Interviewer: What is the target?

Designer: A DUF4440 domain-containing protein from Acinetobacter, possibly just one domain of it, paired with a 66-residue minibinder.

Interviewer: Here is the target sequence: MEDILIKKLEDERFKSIVERRYEDFAKLVHPEMTYTHTSGITDSKQSYLDKLFDGFYDYKWIEHPISKIQIIGDIALVFGEMHCEVLAGNIQKILKNKSLAIWRKENNEWLFYAYQPTPLP

And the starting binder: NELDVDALTDEELAAILAYDPDLGAFYQQQLAAGLSEEEAKKAAKERAKKAPPFFQKYLERKRRQQ

Computed backbone of the complex, before any changes:
Amino acid sequence: MEDILIKKLEDERFKSIVERRYEDFAKLVHPEMTYTHTSGITDSKQSYLDKLFDGFYDYKWIEHPISKIQIIGDIALVFGEMHCEVLAGNIQKILKNKSLAIWRKENNEWLFYAYQPTPLP
Amino acid sequence: NELDVDALTDEELAAILAYDPDLGAFYQQQLAAGLSEEEAKKAAKERAKKAPPFFQKYLERKRRQQ
């Protein structure tokens, strides 16, 4: 079932980042991806990958409980949370966010298309 | 080797503010709090001292793309 596949892709997206397998992560990412940070600033696929490969973003651990996956044609909406420790430019951050992640199916392949967080207290 | 954050040009500072979204947001927060543009730049430079190797690498890569 495709929601099981989307869950596996979400697991791999975060695992590849924490394990610093950024080429594997890049293969999961749609060329038109938009990654929004809680600051409101967005990264493209290339600008986010640049910061990962530079070591500017260094994710130490990620917890990503999923509350709902909703598939509408070629779009998958993943409602959940993303909790992490990340170094951003050597500055430690502990993040607790409610999240929406979006995957888009193109050429029979699901690619990570967008990310939108909202801080939790 | 090391970036002298205090000697950044306005153009270089703007590039670093775009690269580091937290630093960019910090700069905008200083302006929203009523600081002048020069005061906000100074505050952003002080914060940027924590990550000079990444900013130097980024500025060098951006210059090669010209």
């Amino acid at each position: 079932m495709e929601d099981i596949l989307i869950k596996k892709l979400e697991d791999e997206r975060f695992k590849s980042i924490v394990e610093r397998r950024y080429e594997d992560f890049a293969k999961l990412v749609h060329p038109e991806m938009t990654y929004t940070h809680t600051s409101g600033i967005t990264d493209s696929k290339q600008s986010y990958l640049d910061k990962l490969f530079d070591g500017f973003y260094d994710y130490k651990w990620i917890e990503h409980p999923i509350s709902k996956i909703q598939i509408i044609g070629d779009i998958a909406l993943v409602f959940g949370e993303m909790h992490c420790e990340v170094l951003a430019g050597n500055i430690q951050k502990i993040l607790k966010n409610k999240s929406l992640a979006i995957w888009r199916k193109e050429n029979n392949e699901w690619l990570f298309y967008a990310y939108q967080p909202t801080p939790l207290p | 080797n090391e970036l002298d954050v205090d000697a950044l040009t306005d153009e270089e500072l703007a590039a670093i503010l775009a690269y580091d979204p937290d630093l960019g947001a910090f700069y905008q927060q200083q302006l929203a709090a009523g600081l002048s543009e020069e005061e906000a730049k100074k505050a952003a430079k002080e914060r940027a001292k924590k990550a000079p190797p990444f900013f130097q690498k980024y500025l060098e890569r951006k210059r090669r793309q010209q």

Where do they meet?

Designer: The target's site offers nonpolar I41, F56 and I91, charged K51, D54 and K93, and a loop around G89. Every structure and every change in binding here is a computational prediction, unconfirmed by measurement. Each trial is compared with the parent, the best design so far.

Interviewer: The first trial combines K50L, K57Y and R61N. Would dropping it mean missing a better binder?

Designer: No, predicted binding declines sharply. In the parent, K50 rests against target I91, while K57 and R61 in helix 4 meet target D54, R61 through a salt bridge. The variant has no reliable pose. Removing positive charge beside an aspartate may hurt, but no mutation is isolated.

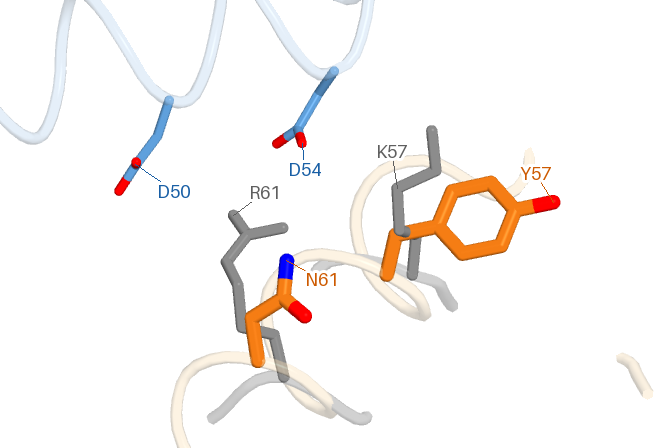
K57Y and R61N near target D50 and D54, with old side chains gray, new ones orange and target residues blue. These views use one predicted model apiece and draw its polar contacts as dashes; the text counts only contacts that most of the models share.

Interviewer: Is Y19F likely to gain or lose affinity?

Designer: It is predicted to lose a great deal. In helix 1, phenylalanine keeps the contacts with target K51 and F56 but lacks the hydroxyl that hydrogen-bonds to target D54. That bond appears important, and a new salt bridge from binder R61 to target D50 doesn't compensate.

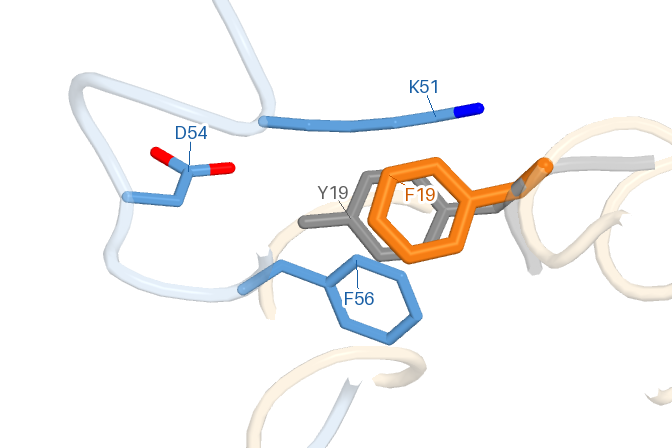
Y19F beside target K51, D54 and F56.

Interviewer: Will the target be bound less tightly after P21I and F54Y?

Designer: Yes, far less tightly, by prediction. The parent's P21, in helix 2, sits against target H37 and I41, and its loop residue F54 against target G55, F56, G89 and N90. Both replacements add bulk, but the variant can't be placed confidently, so the cause is unclear.

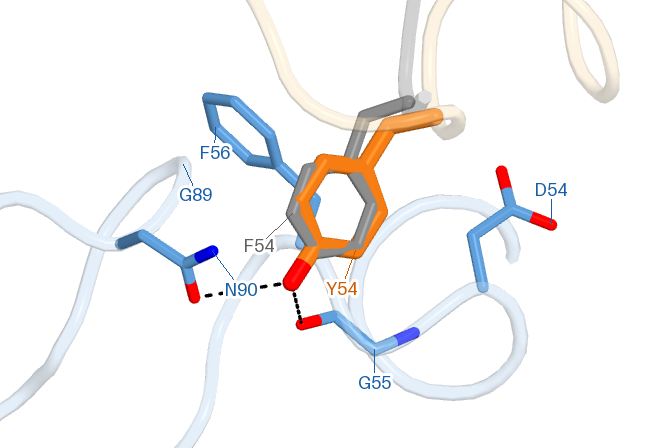
F54Y among target D54, G55, F56, G89 and N90.

Interviewer: If we make A25G, do we lose affinity?

Designer: No, we gain predicted affinity, and A25G is carried forward. This helix 2 alanine only grazes target S39, and glycine grazes both S39 and I41. Nearby, binder P21 gains a backbone hydrogen bond to target S39 and contact with target K51. Removing the methyl group may let the helix settle closer.

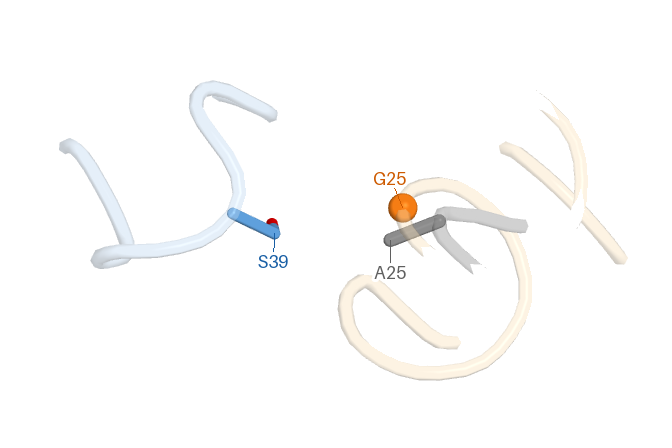
A25G next to target S39.

Interviewer: Say we engineer in F54N and F55Y. Gain, loss or no real change?

Designer: A predicted gain, so both join the parent. Binder N54 trades phenylalanine's broad contact for packing and a backbone-to-backbone hydrogen bond at target G89. Y55 lies against target F56, which F55 only brushes. Binder P21, P53 and R61 add packing against target Y57, I91 and D54 respectively, while binder A51 leaves G89. The loop seems better seated, though neither mutation can take sole credit.

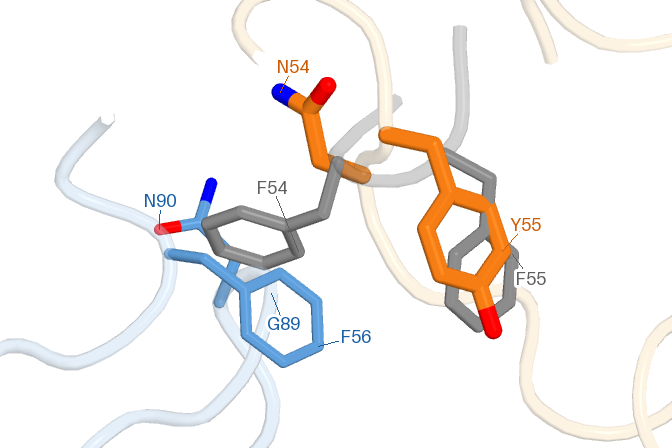
F54N and F55Y near target F56, G89 and N90, with the old binder overlaid on the new pose.

Interviewer: Would leaving out Y19K with Y55S cost us a better binder?

Designer: No, modelled binding falls steeply, with no dependable pose. Both parent tyrosines lean on target F56, and Y19 also bonds to target D54. Flexible lysine and small serine probably can't replace those rings.

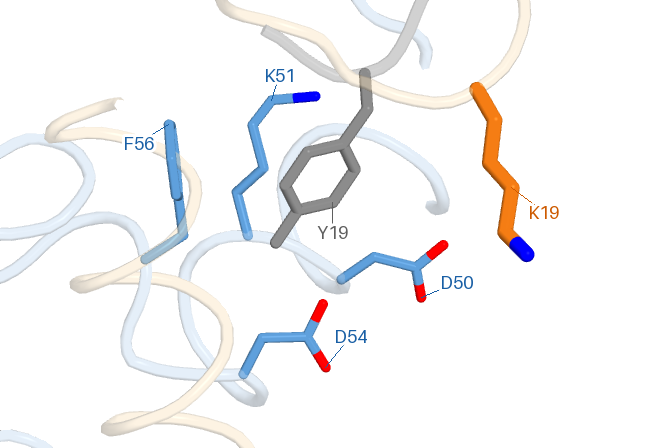
Y19K overlaid on the parent's pose, near target D50, K51, D54 and F56.

Interviewer: How do you assess R61E for affinity?

Designer: A large loss is expected. The parent's arginine forms salt bridges with target D50 and D54, whereas glutamate holds no lasting contact, probably because those acids repel it. Binder K57 gains a hydrogen bond to the backbone of target D54, but binder P21 loses target Y57.

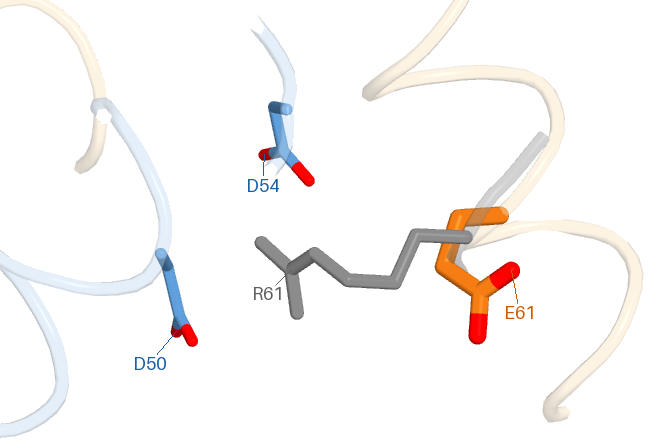
R61E opposite target D50 and D54.

Interviewer: Is the target held less tightly with P21I alone?

Designer: Yes, much less tightly in the prediction. Isoleucine still meets target H37 and I41, but loses target K51, Y57 and the backbone bond to S39. Binder P53 and N54 also let go of target I91 and G89 respectively. Proline's compact, rigid ring may help seat the wider interface.

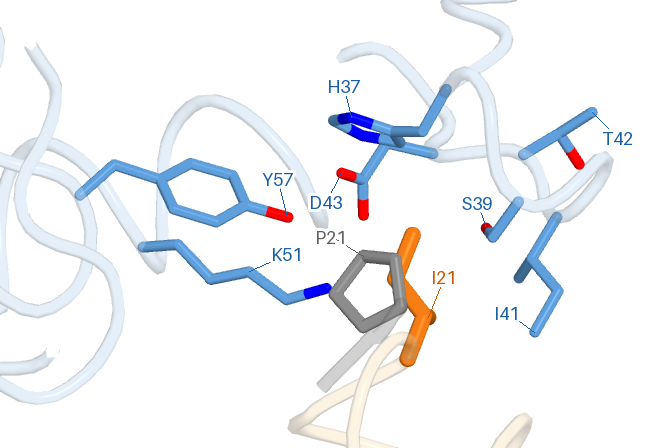
P21I among target H37, S39, I41, K51 and Y57.

Interviewer: Do A51W and P52Y cost us affinity?

Designer: Yes, computed affinity drops heavily. In the binder's loop, tryptophan packs against target I91, which alanine hardly reaches, but tyrosine loses proline's light touch on target G89 and I91. Binder P53 loses I91, and binder N54 its bond to G89. The bulky pair may distort the loop.

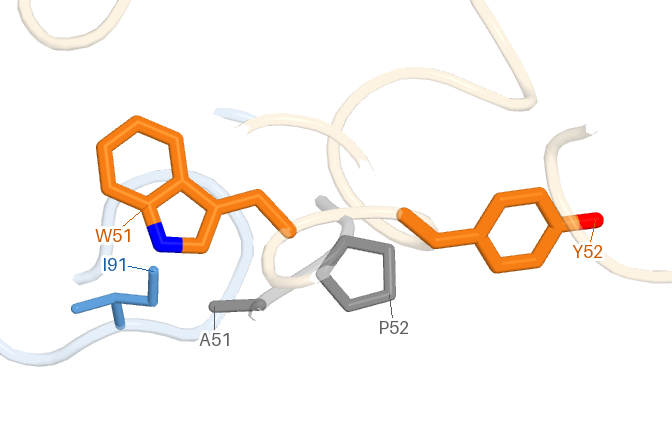
A51W and P52Y near target I91, with the old binder overlaid on the new pose.

Interviewer: Suppose we combine G25A, N54F and Y58F. Gain, loss or neither?

Designer: A predicted loss. The pose shifts, and binder F54 spreads across target D54, F56, G89 and N90 without the backbone bond to G89. Binder position 58 stays marginal. With alanine back at 25, binder P21 loses target H37, S39 and K51. That fits a need for glycine, without isolating it.

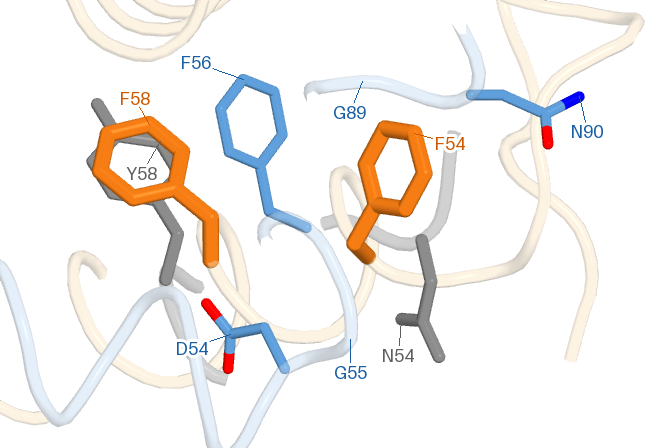
N54F and Y58F near target D54, F56, G89 and N90, with the old binder overlaid on the new pose.

Interviewer: Would dropping the trial of A15L, A48L and Y58F mean missing a better binder?

Designer: Yes, it is predicted to bind better, and all three are kept. Binder positions 15 and 48, in helices 1 and 3, have no stable target contact before or after, and either ring at 58 just skims target D54. Binder P21 and R61 even lose some packing, so contacts don't explain the gain. The leucines might firm up the binder's own fold.

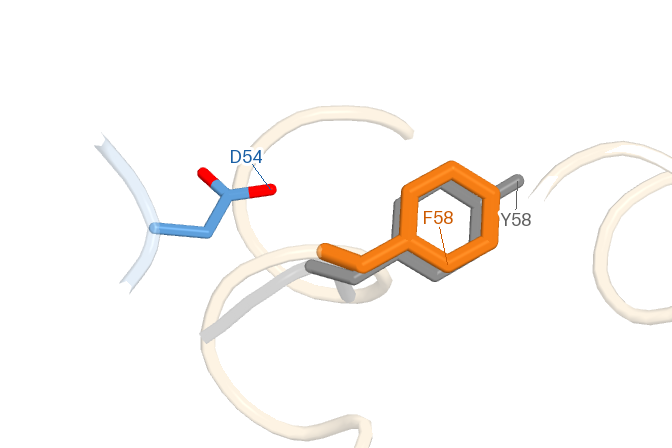
Y58F beside target D54.

Interviewer: Is G25A with Y55H likely to raise or lower affinity?

Designer: It is predicted to lower it greatly. Histidine still meets target F56, but the binder shifts, and its A25 loses glycine's light contacts. Binder P21 again gives up target H37, S39 and K51. That repetition points toward alanine, though histidine may contribute.

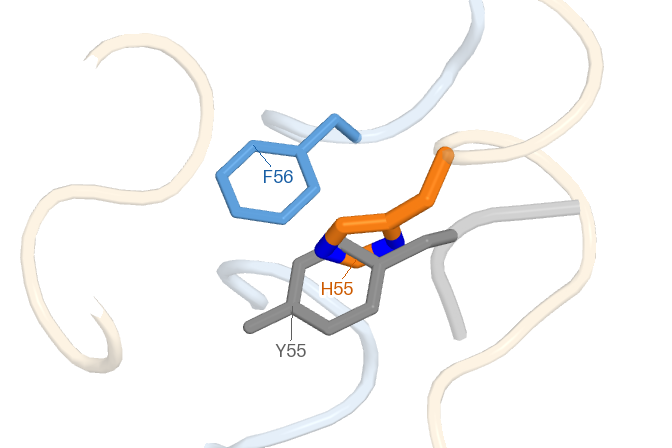
Y55H beside target F56.

Interviewer: Will binding be looser after Y19F, D22L and N54M?

Designer: Yes, far looser by prediction, and no trustworthy pose emerges. In the parent, these positions bond to target D54, K93 and G89 respectively. Y19F is already costly alone, so the others' share is unknown.

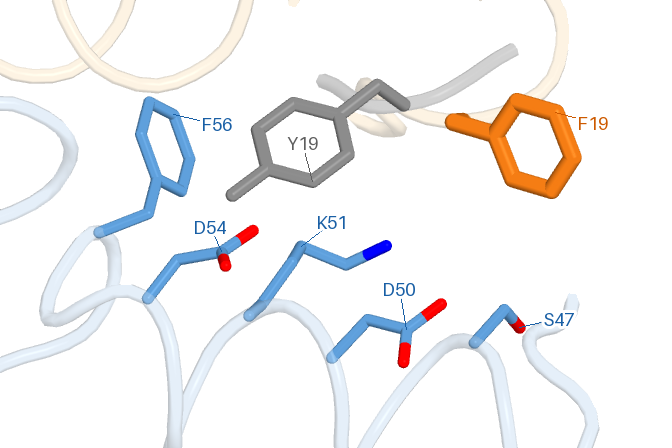
Y19F overlaid on the parent's pose, near target D50, K51, D54 and F56.

Interviewer: If we make D22N, does affinity fall?

Designer: Yes, predicted affinity falls. This helix 2 aspartate forms a salt bridge with target K93, while asparagine offers only a hydrogen bond. Their sizes are similar, so charge probably makes the difference.

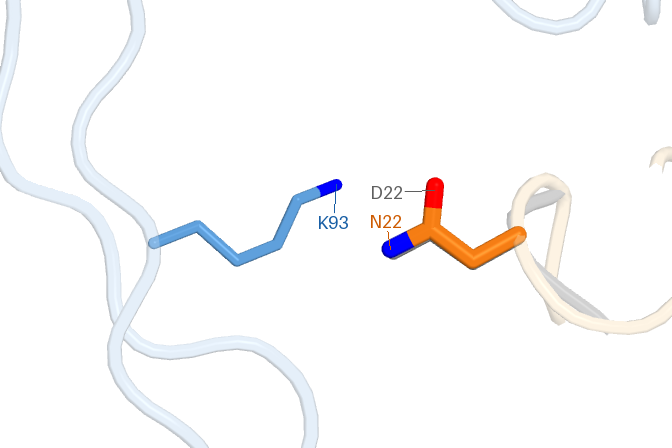
D22N beside target K93.

Interviewer: Say we introduce E38K. Gain, loss or no real change?

Designer: No real change is predicted, and the parent stays. Neither residue at this helix 3 position keeps contact with the target, which may be why reversing the charge is tolerated.

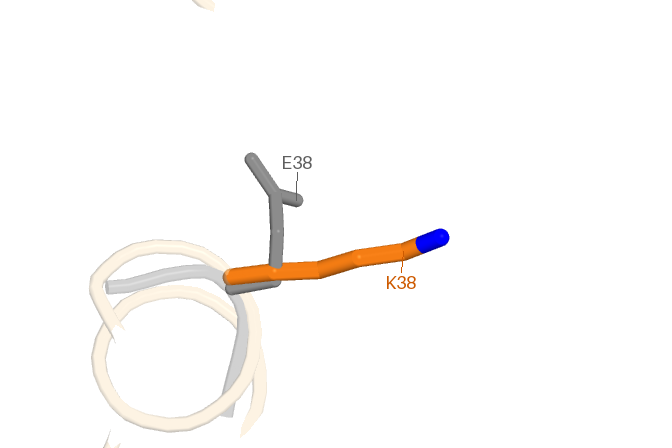
E38K, with no target residue close enough to be drawn.

Interviewer: Would we miss a better binder by skipping the combination of G24L, Q28Y and P53T?

Designer: No, expected binding is much weaker. The parent's G24 and Q28, in helix 2, lightly touch target I41, and its P53 rests on target G89 and I91. Crowding at I41 or a looser loop is plausible, but the variant's pose is too uncertain to tell.

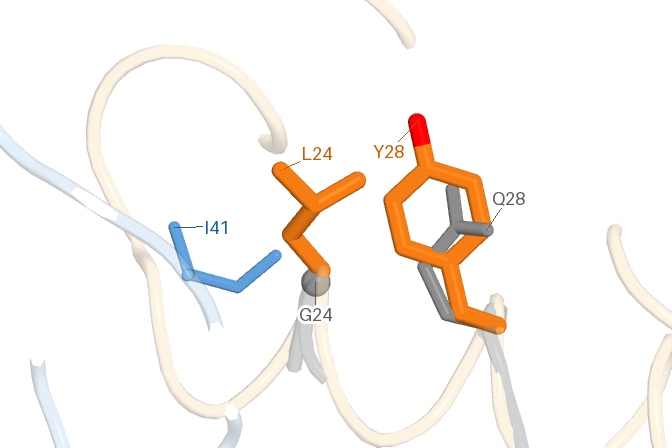
G24L and Q28Y overlaid on the parent's pose, near target I41.

Interviewer: Is K57R likely to gain or lose affinity?

Designer: Likely neither; predicted affinity holds, and the parent keeps lysine. Both long, positive side chains lie against target D54, apparently doing the same job.

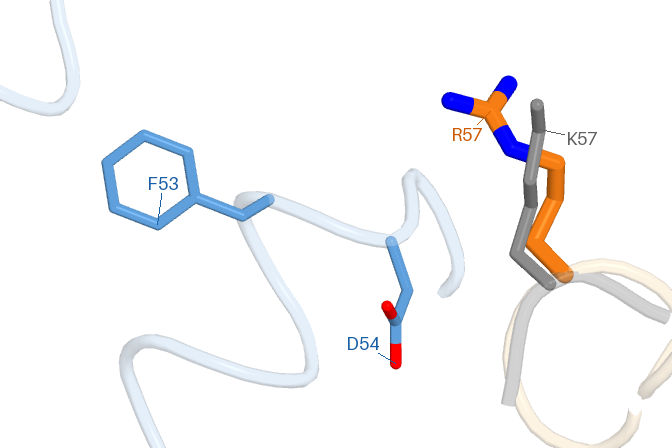
K57R near target F53 and D54.

Interviewer: Which design is best overall?

Designer: The one carrying A15L, A25G, A48L, F54N, F55Y and Y58F. It is predicted to bind far better than the start, with a confidently modelled interface. Its sequence is: NELDVDALTDEELALILAYDPDLGGFYQQQLAAGLSEEEAKKAAKERLKKAPPNYQKFLERKRRQQ

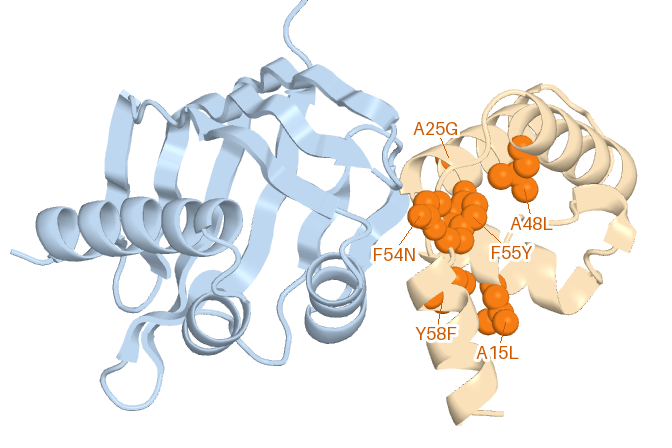
The final complex, with the target pale blue, the binder pale orange and side chains that differ from the start as orange spheres.

Interviewer: What does this target want from a binder?

Designer: The predictions favor tyrosine at binder position 19, its ring against target K51 and F56 and its hydroxyl bonded to target D54. They favor complementary charges: binder R61 facing target D50 and D54, lysine or arginine at 57, and binder D22 facing target K93. Around target H37, S39 and I41, they prefer a compact proline at 21 with glycine at 25.

In the binder's loop, they favor P53 against target G89 and I91, N54 bonded through its backbone to target G89, and Y55 against target F56. That support comes from combined mutations, as does the support for binder L15, L48 and F58.

They argue against removing the hydroxyl at 19, neutralizing 22, making 61 acidic or putting isoleucine at 21 and, less certainly, against added bulk near target I41 or at binder positions 51 and 52.